# A nanobody against a Rubritalea DUF5069 protein

The target is a DUF5069 domain-containing protein from Rubritalea, possibly a single domain of it.

Target sequence: MAENITFPRSSKDEIDELPYFLRMCHKIRLRAVGELHQDYHKNLGKVLDLYTCQLLKIEYASLVEAIVTQGLDDQGALDWAYENGVKPESPQKDWWCSFARNLGFRDHLSERLADRKKTAGLAHRNDICSFFDFMDAEEGR

The binder is a 114-residue nanobody, numbered sequentially rather than by an antibody scheme.

Starting design: QVQLQESGGGLVQAGGSLRLSCAASGSIRIIFYAGWYRQAPGKQREFVAISLGDDTYSAGSVKGRFTISRDNAKNTVYLQMNSLEPEDTAVYYCNVIQNFEQYWGQGTQVTVSA

This is the structural model for those sequences.
Amino acid sequence: MAENITFPRSSKDEIDELPYFLRMCHKIRLRAVGELHQDYHKNLGKVLDLYTCQLLKIEYASLVEAIVTQGLDDQGALDWAYENGVKPESPQKDWWCSFARNLGFRDHLSERLADRKKTAGLAHRNDICSFFDFMDAEEGR
Amino acid sequence: QVQLQESGGGLVQAGGSLRLSCAASGSIRIIFYAGWYRQAPGKQREFVAISLGDDTYSAGSVKGRFTISRDNAKNTVYLQMNSLEPEDTAVYYCNVIQNFEQYWGQGTQVTVSA
């Protein structure tokens, strides 16, 4: 019998032209109801979660508290983030989005990505060039 | 149907430590969210530390100094407060969420003297 795992939504999904924010919020909601697979727990608030919070000038802990205690949906969470941090604007928004979409491609994490692909049995997938691609492939997208 | 009782507050000198407890009673089910909040005179209540399952998070102002924990066997949530500063003086409240309802304790006073 195949095991079914509830995956977070894709890192590529956007709100207000920002990638990853929707995935970060989805992981928070899944964790809050005990439905986030254990493999995701140790990286909550780290790496792209952290980088997204840095762009918005918010603290991850504050976002978790707001989403859970106020029951914020995606737009509500974004509105909260803009009110309590900043709304990013071009060109810095564009630079950040390019950084996020390309993390792992010809950068300081490229060897890490290659190692992750090997461990996941995806070394043959030459179309996986970034951690966004890797997360989609690992989660069957 | 859940009742929360804080304890452990008091007067402490700057640099000292204090441990708050929050005992939950009543119709307790699985609680994934517990939190500690504080409110100083004339200020809005702010979160201090939260627990979501086994994951814990602290507000930036107390990060590294305050740690939330829990003992599920005793239905008790704790806040360990180290390196206390006069600015930490406030009434501290615990909060839990169960079945989409929030429950609050009555608060316990923490006073940090210079």

The site spans two helical stretches of the target, Ile28 to Val33 and Tyr60 to Thr69, with Gly34, His41 and Leu44 nearby. Its largely nonpolar surface is punctuated by charges such as Arg31 and Glu65. All structures and outcomes here are computed predictions, unconfirmed by experiment. Each variant is built on and compared with the reference, the best design so far.

## CDR2 and CDR1 around the target's Arg31

The first variant changes binder Leu52 to Phe and Asp55 to Ser. Leu52 lies against target Arg31 and Ala32, with a backbone hydrogen bond to Arg31, while Asp55 forms a salt bridge with that arginine. The pair scores far below the reference. No reliable pose emerges; crowding by the ring or loss of the charge pair could be responsible.

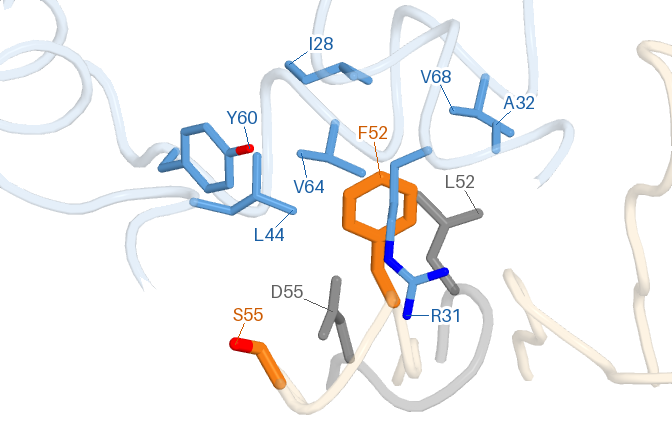
Leu52 to Phe and Asp55 to Ser near target Arg31, Ala32 and Leu44, with old side chains gray, new ones orange and target residues blue. The close-ups each come from a single predicted structure, whose polar contacts are dashed; only those that persist from model to model count as bonds in the text.

Next, the same Leu52 changes to Arg, and Ser58, which grazes target Ala61, to Thr. This variant underperforms badly in silico, and its placement is uncertain. A positive charge beside target Arg31 is a plausible cause, though the changes are not separated.

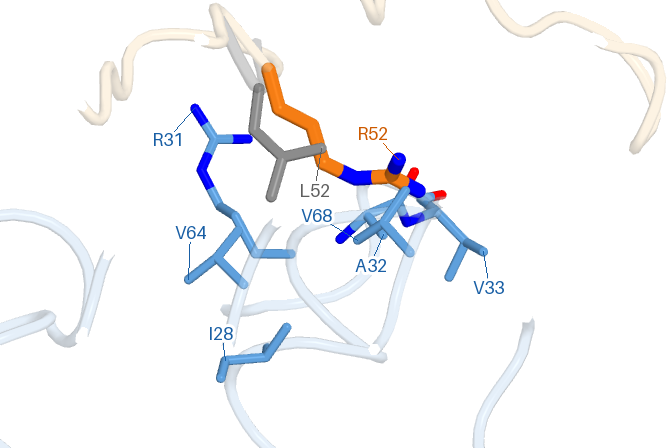
Leu52 to Arg, overlaid on the earlier design's pose, near target Ile28, Arg31 and Ala32.

In CDR1, Phe32, which rests on target Gly34, changes to His. The change is predicted to be helpful and enters the reference. Histidine touches target Ala32 and Val33 as well as Gly34, and its smaller, polar ring may better suit the backbone at this helix end.

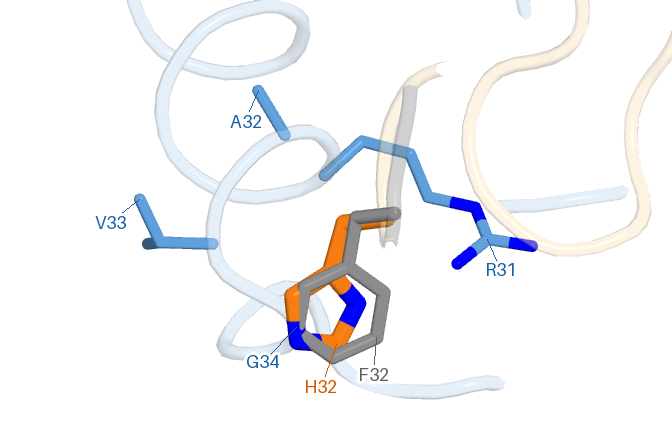
Phe32 to His beside target Ala32, Val33 and Gly34.

Another variant combines Asp54 to Val with Tyr57 to Gln. Asp54 only brushes target Arg31, whereas Tyr57 lies on target Tyr60 and Ala61. The result falls far below the reference in silico, with no dependable pose. Losing a negative charge, an aromatic surface or both may explain it.

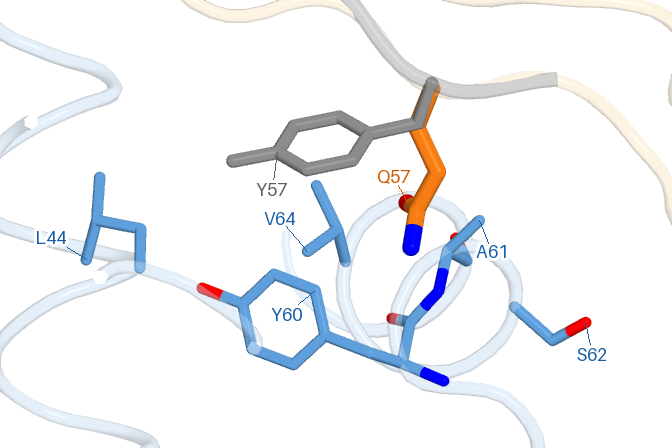
Tyr57 to Gln, overlaid on the earlier design's pose, near target Leu44, Tyr60 and Ala61.

Leu52, still against target Arg31 and Ala32, now changes alone to Asp. This is predicted to be very harmful. The model cannot place the binder with confidence. Although aspartate could pair with arginine, the failure of Phe, Arg and Asp variants suggests that this spot prefers a medium-sized aliphatic group.

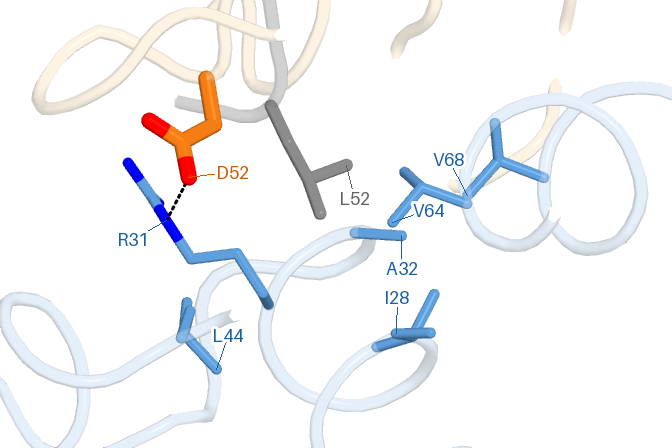
Leu52 to Asp among target Ile28, Arg31, Ala32 and Val64.

## CDR3 and CDR2 along the two helices

Binder Gln102, which touches target Thr69 and hydrogen-bonds to its backbone, changes to Thr. The variant scores below the reference. Threonine hardly reaches Thr69, probably being too short to make the bond. A backbone hydrogen bond from binder Gly60 to target Glu59 also disappears.

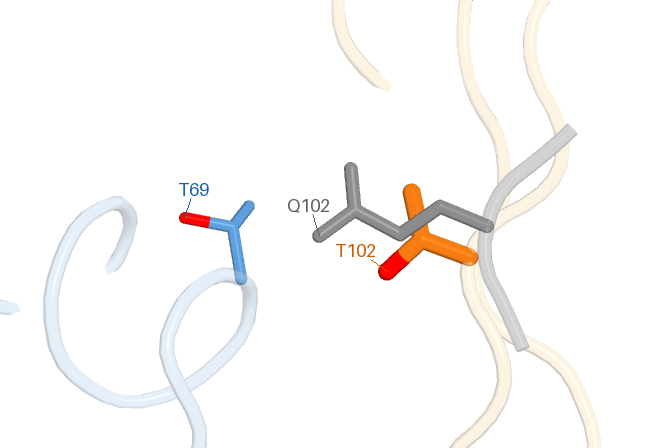
Gln102 to Thr beside target Thr69.

Asp54, in marginal contact with target Arg31, changes to Gln. The variant underperforms by a wide margin in silico. Glutamine makes the same faint contact, so the contacts do not explain the drop. Longer-range attraction between a negative charge and the arginine may matter.

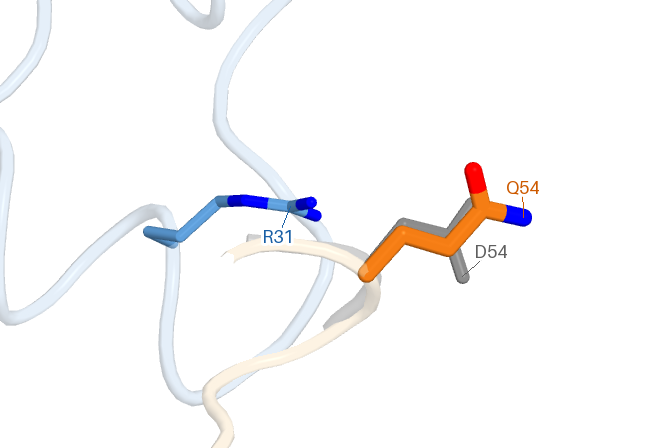
Asp54 to Gln near target Arg31.

Two conservative changes follow: Tyr57 to Phe, at target Tyr60 and Ala61, and Ile97 to Val, at target Val68 and Thr69. Together they outperform the reference in silico and are carried forward. Both positions keep their partners, while binder Tyr33 gains target Val64 and Glu65, and Leu52 gains target Ile28. The Asp55 salt bridge and Gly60 hydrogen bond are lost. Slightly smaller side chains may let the surfaces settle together, but neither change can be credited alone.

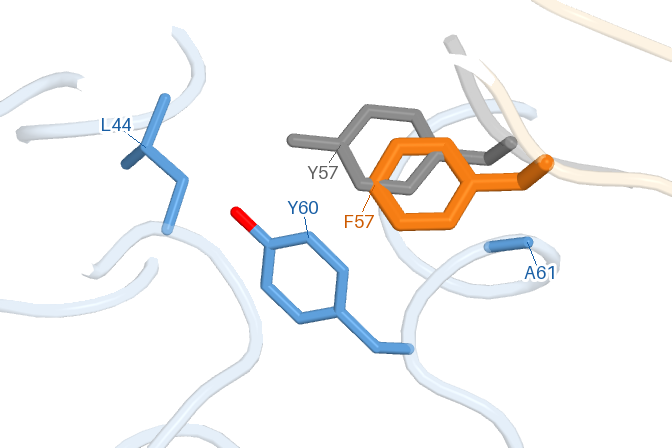
Tyr57 to Phe beside target Leu44, Tyr60 and Ala61.

Asp55, now only skimming target His41 and Leu44, changes to Ser. It scores above the reference, and the serine stays. Its contacts are equally faint, and binder Tyr33 loses target Val64, so packing offers no explanation. With the salt bridge already gone, a neutral group may be easier to accommodate near leucine. This also casts suspicion on Phe52 in the first variant, although the background differs.

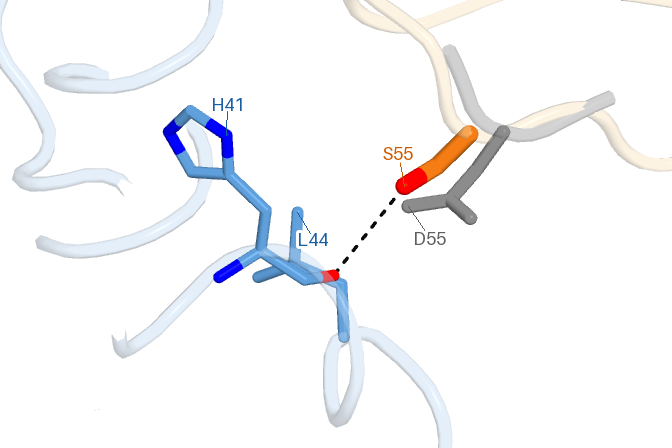
Asp55 to Ser near target His41 and Leu44.

## CDR1 at the helix end

Binder His32, which covers target Ala32, Val33 and Gly34, changes to Ala. The change is predicted to be harmful. The methyl group scarcely touches target Ala32, and the lost coverage apparently outweighs gains elsewhere: backbone hydrogen bonds from binder Leu52 and Gly60, and contact between binder Phe57 and target Leu44.

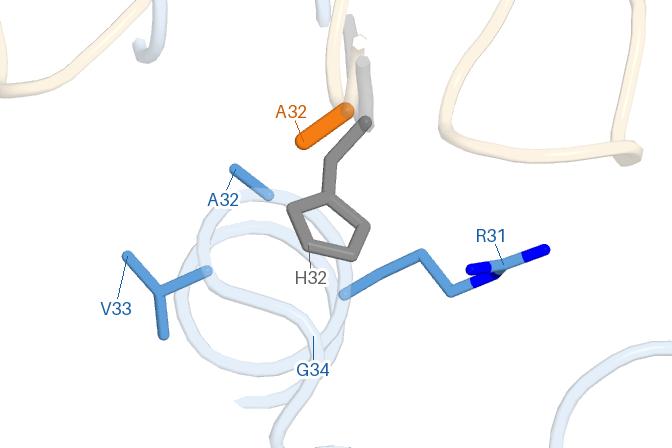
His32 to Ala beside target Ala32, Val33 and Gly34.

The same His32, over the same three residues, changes to Asn. This is predicted to be harmless, scoring about level, and the reference keeps histidine. Asparagine lies against target Ala32 alone, suggesting that moderate size and polarity count for more than touching all three.

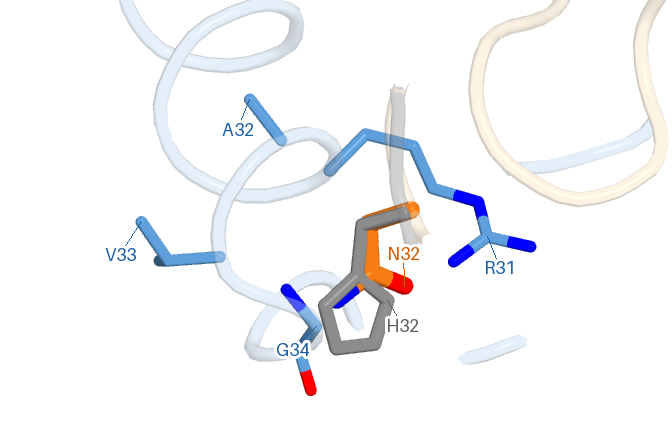
His32 to Asn beside target Ala32, Val33 and Gly34.

A triple variant changes His32 to Tyr at that patch, Ser55 to Asp at the fringe of target His41 and Leu44, and Gln98, which has no stable target contact, to Leu. It underperforms in silico. All three positions keep their previous contact patterns, and binder Tyr33 regains target Val64. Restoring Asp55 undoes a favorable change and could account for the decline, so the effects of Tyr32 and Leu98 remain unresolved.

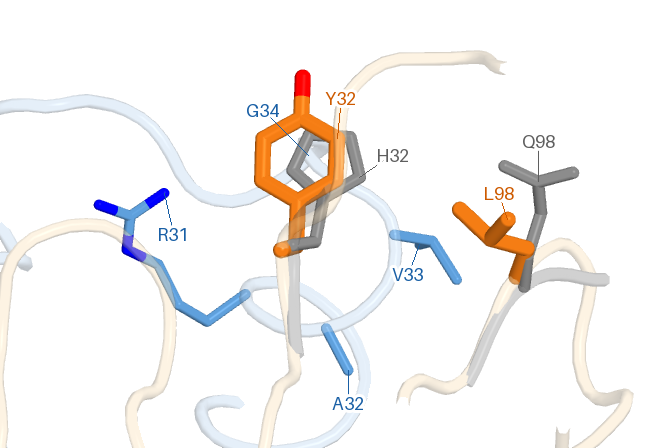
His32 to Tyr and Gln98 to Leu, shown with target Ala32, Val33 and Gly34.

## The nonpolar center and its rim

Binder Ile50, seated on target Ala61, Val64 and Glu65, changes to Pro. The variant scores below the reference. Proline loses Glu65, and binder Phe47 loses target Ser62, although Tyr33, Leu52 and Phe57 add contacts. Proline has less reach and lacks a backbone NH, which may disturb the strand supporting this patch.

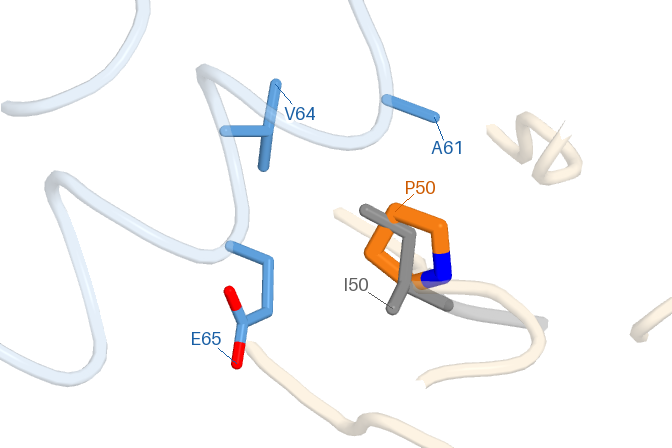
Ile50 to Pro against target Ala61, Val64 and Glu65.

Another variant changes Asp54 to Glu, Phe57 to Trp and Phe100 to Trp. The old residues respectively graze target Arg31, lie on target Tyr60 and Ala61, and touch target Val33. The combination outperforms the reference in silico and replaces it. Glu54 remains peripheral, Trp57 adds target Leu44, and Trp100 spreads across target Arg29, Ala32, Val33 and Val68. The larger rings probably cover more nonpolar surface, with Trp100 spanning both helices.

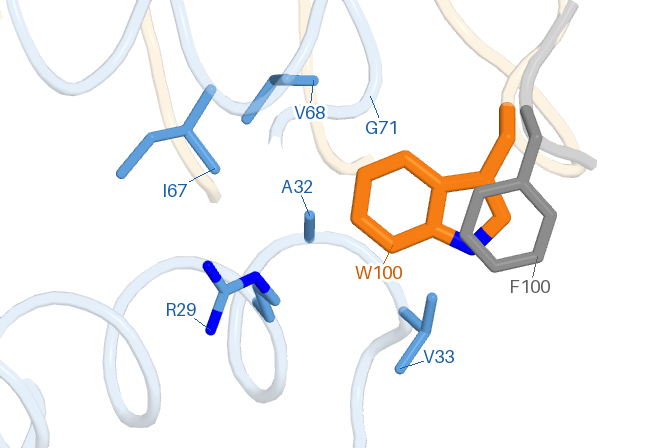
Phe100 to Trp among target Arg29, Ala32, Val33 and Val68.

Glu54, barely in contact with target Arg31, then changes back to Asp. The reversal is predicted to be harmless, with no appreciable gain, so Glu54 remains. The contact stays faint. Either acid appears to serve, which attributes the preceding gain to one or both tryptophans.

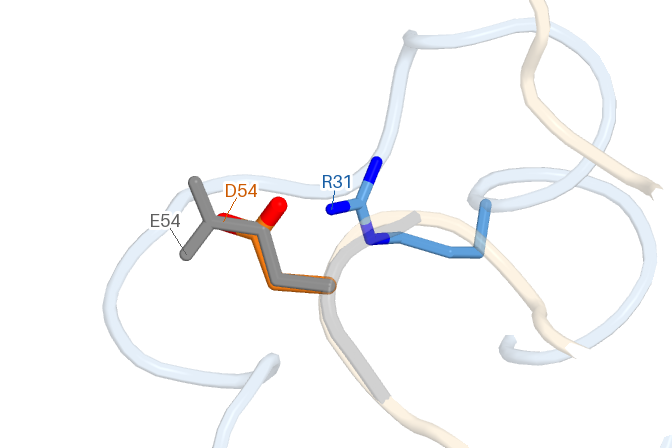
Glu54 to Asp near target Arg31.

## The whole interface

The best design carries His32, Glu54, Ser55, Trp57, Val97 and Trp100. It scores far above the starting design, and its interface is predicted with confidence.

Final design: QVQLQESGGGLVQAGGSLRLSCAASGSIRIIHYAGWYRQAPGKQREFVAISLGESTWSAGSVKGRFTISRDNAKNTVYLQMNSLEPEDTAVYYCNVVQNWEQYWGQGTQVTVSA

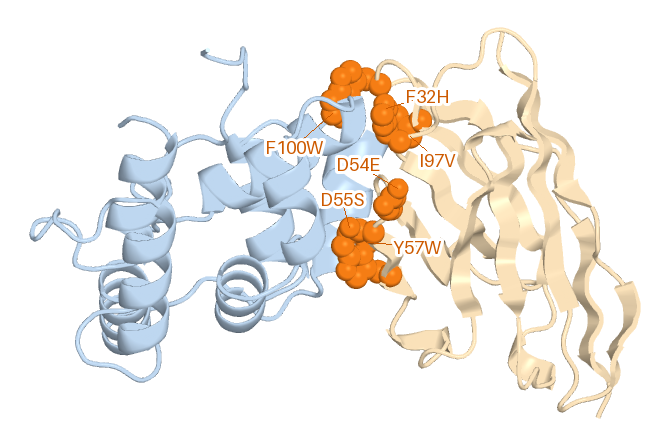
The final complex, with the target pale blue, the binder pale orange and side chains that differ from the start as orange spheres.

The predictions favor an aliphatic center flanked by large rings. Binder Ile50 covers target Ala61, Val64 and Glu65; Leu52 covers Ile28, Arg31, Ala32 and Val64; and Val97 meets Val68 and Thr69. Tryptophans at binder positions 57 and 100, tested only together, extend this surface toward target Leu44 and Val33. Binder Tyr33, Tyr37 and Phe47, never varied, surround target Glu65, with Tyr37 supplying a hydrogen bond.

At the rim, the predictions favor His or Asn at binder position 32, an acid at 54, Ser over Asp at 55 once the salt bridge is absent, and Gln102 to reach the backbone of target Thr69. They argue against charge or added bulk at 52, proline at 50, a neutral residue at 54, and shortening to Ala at 32 or Thr at 102.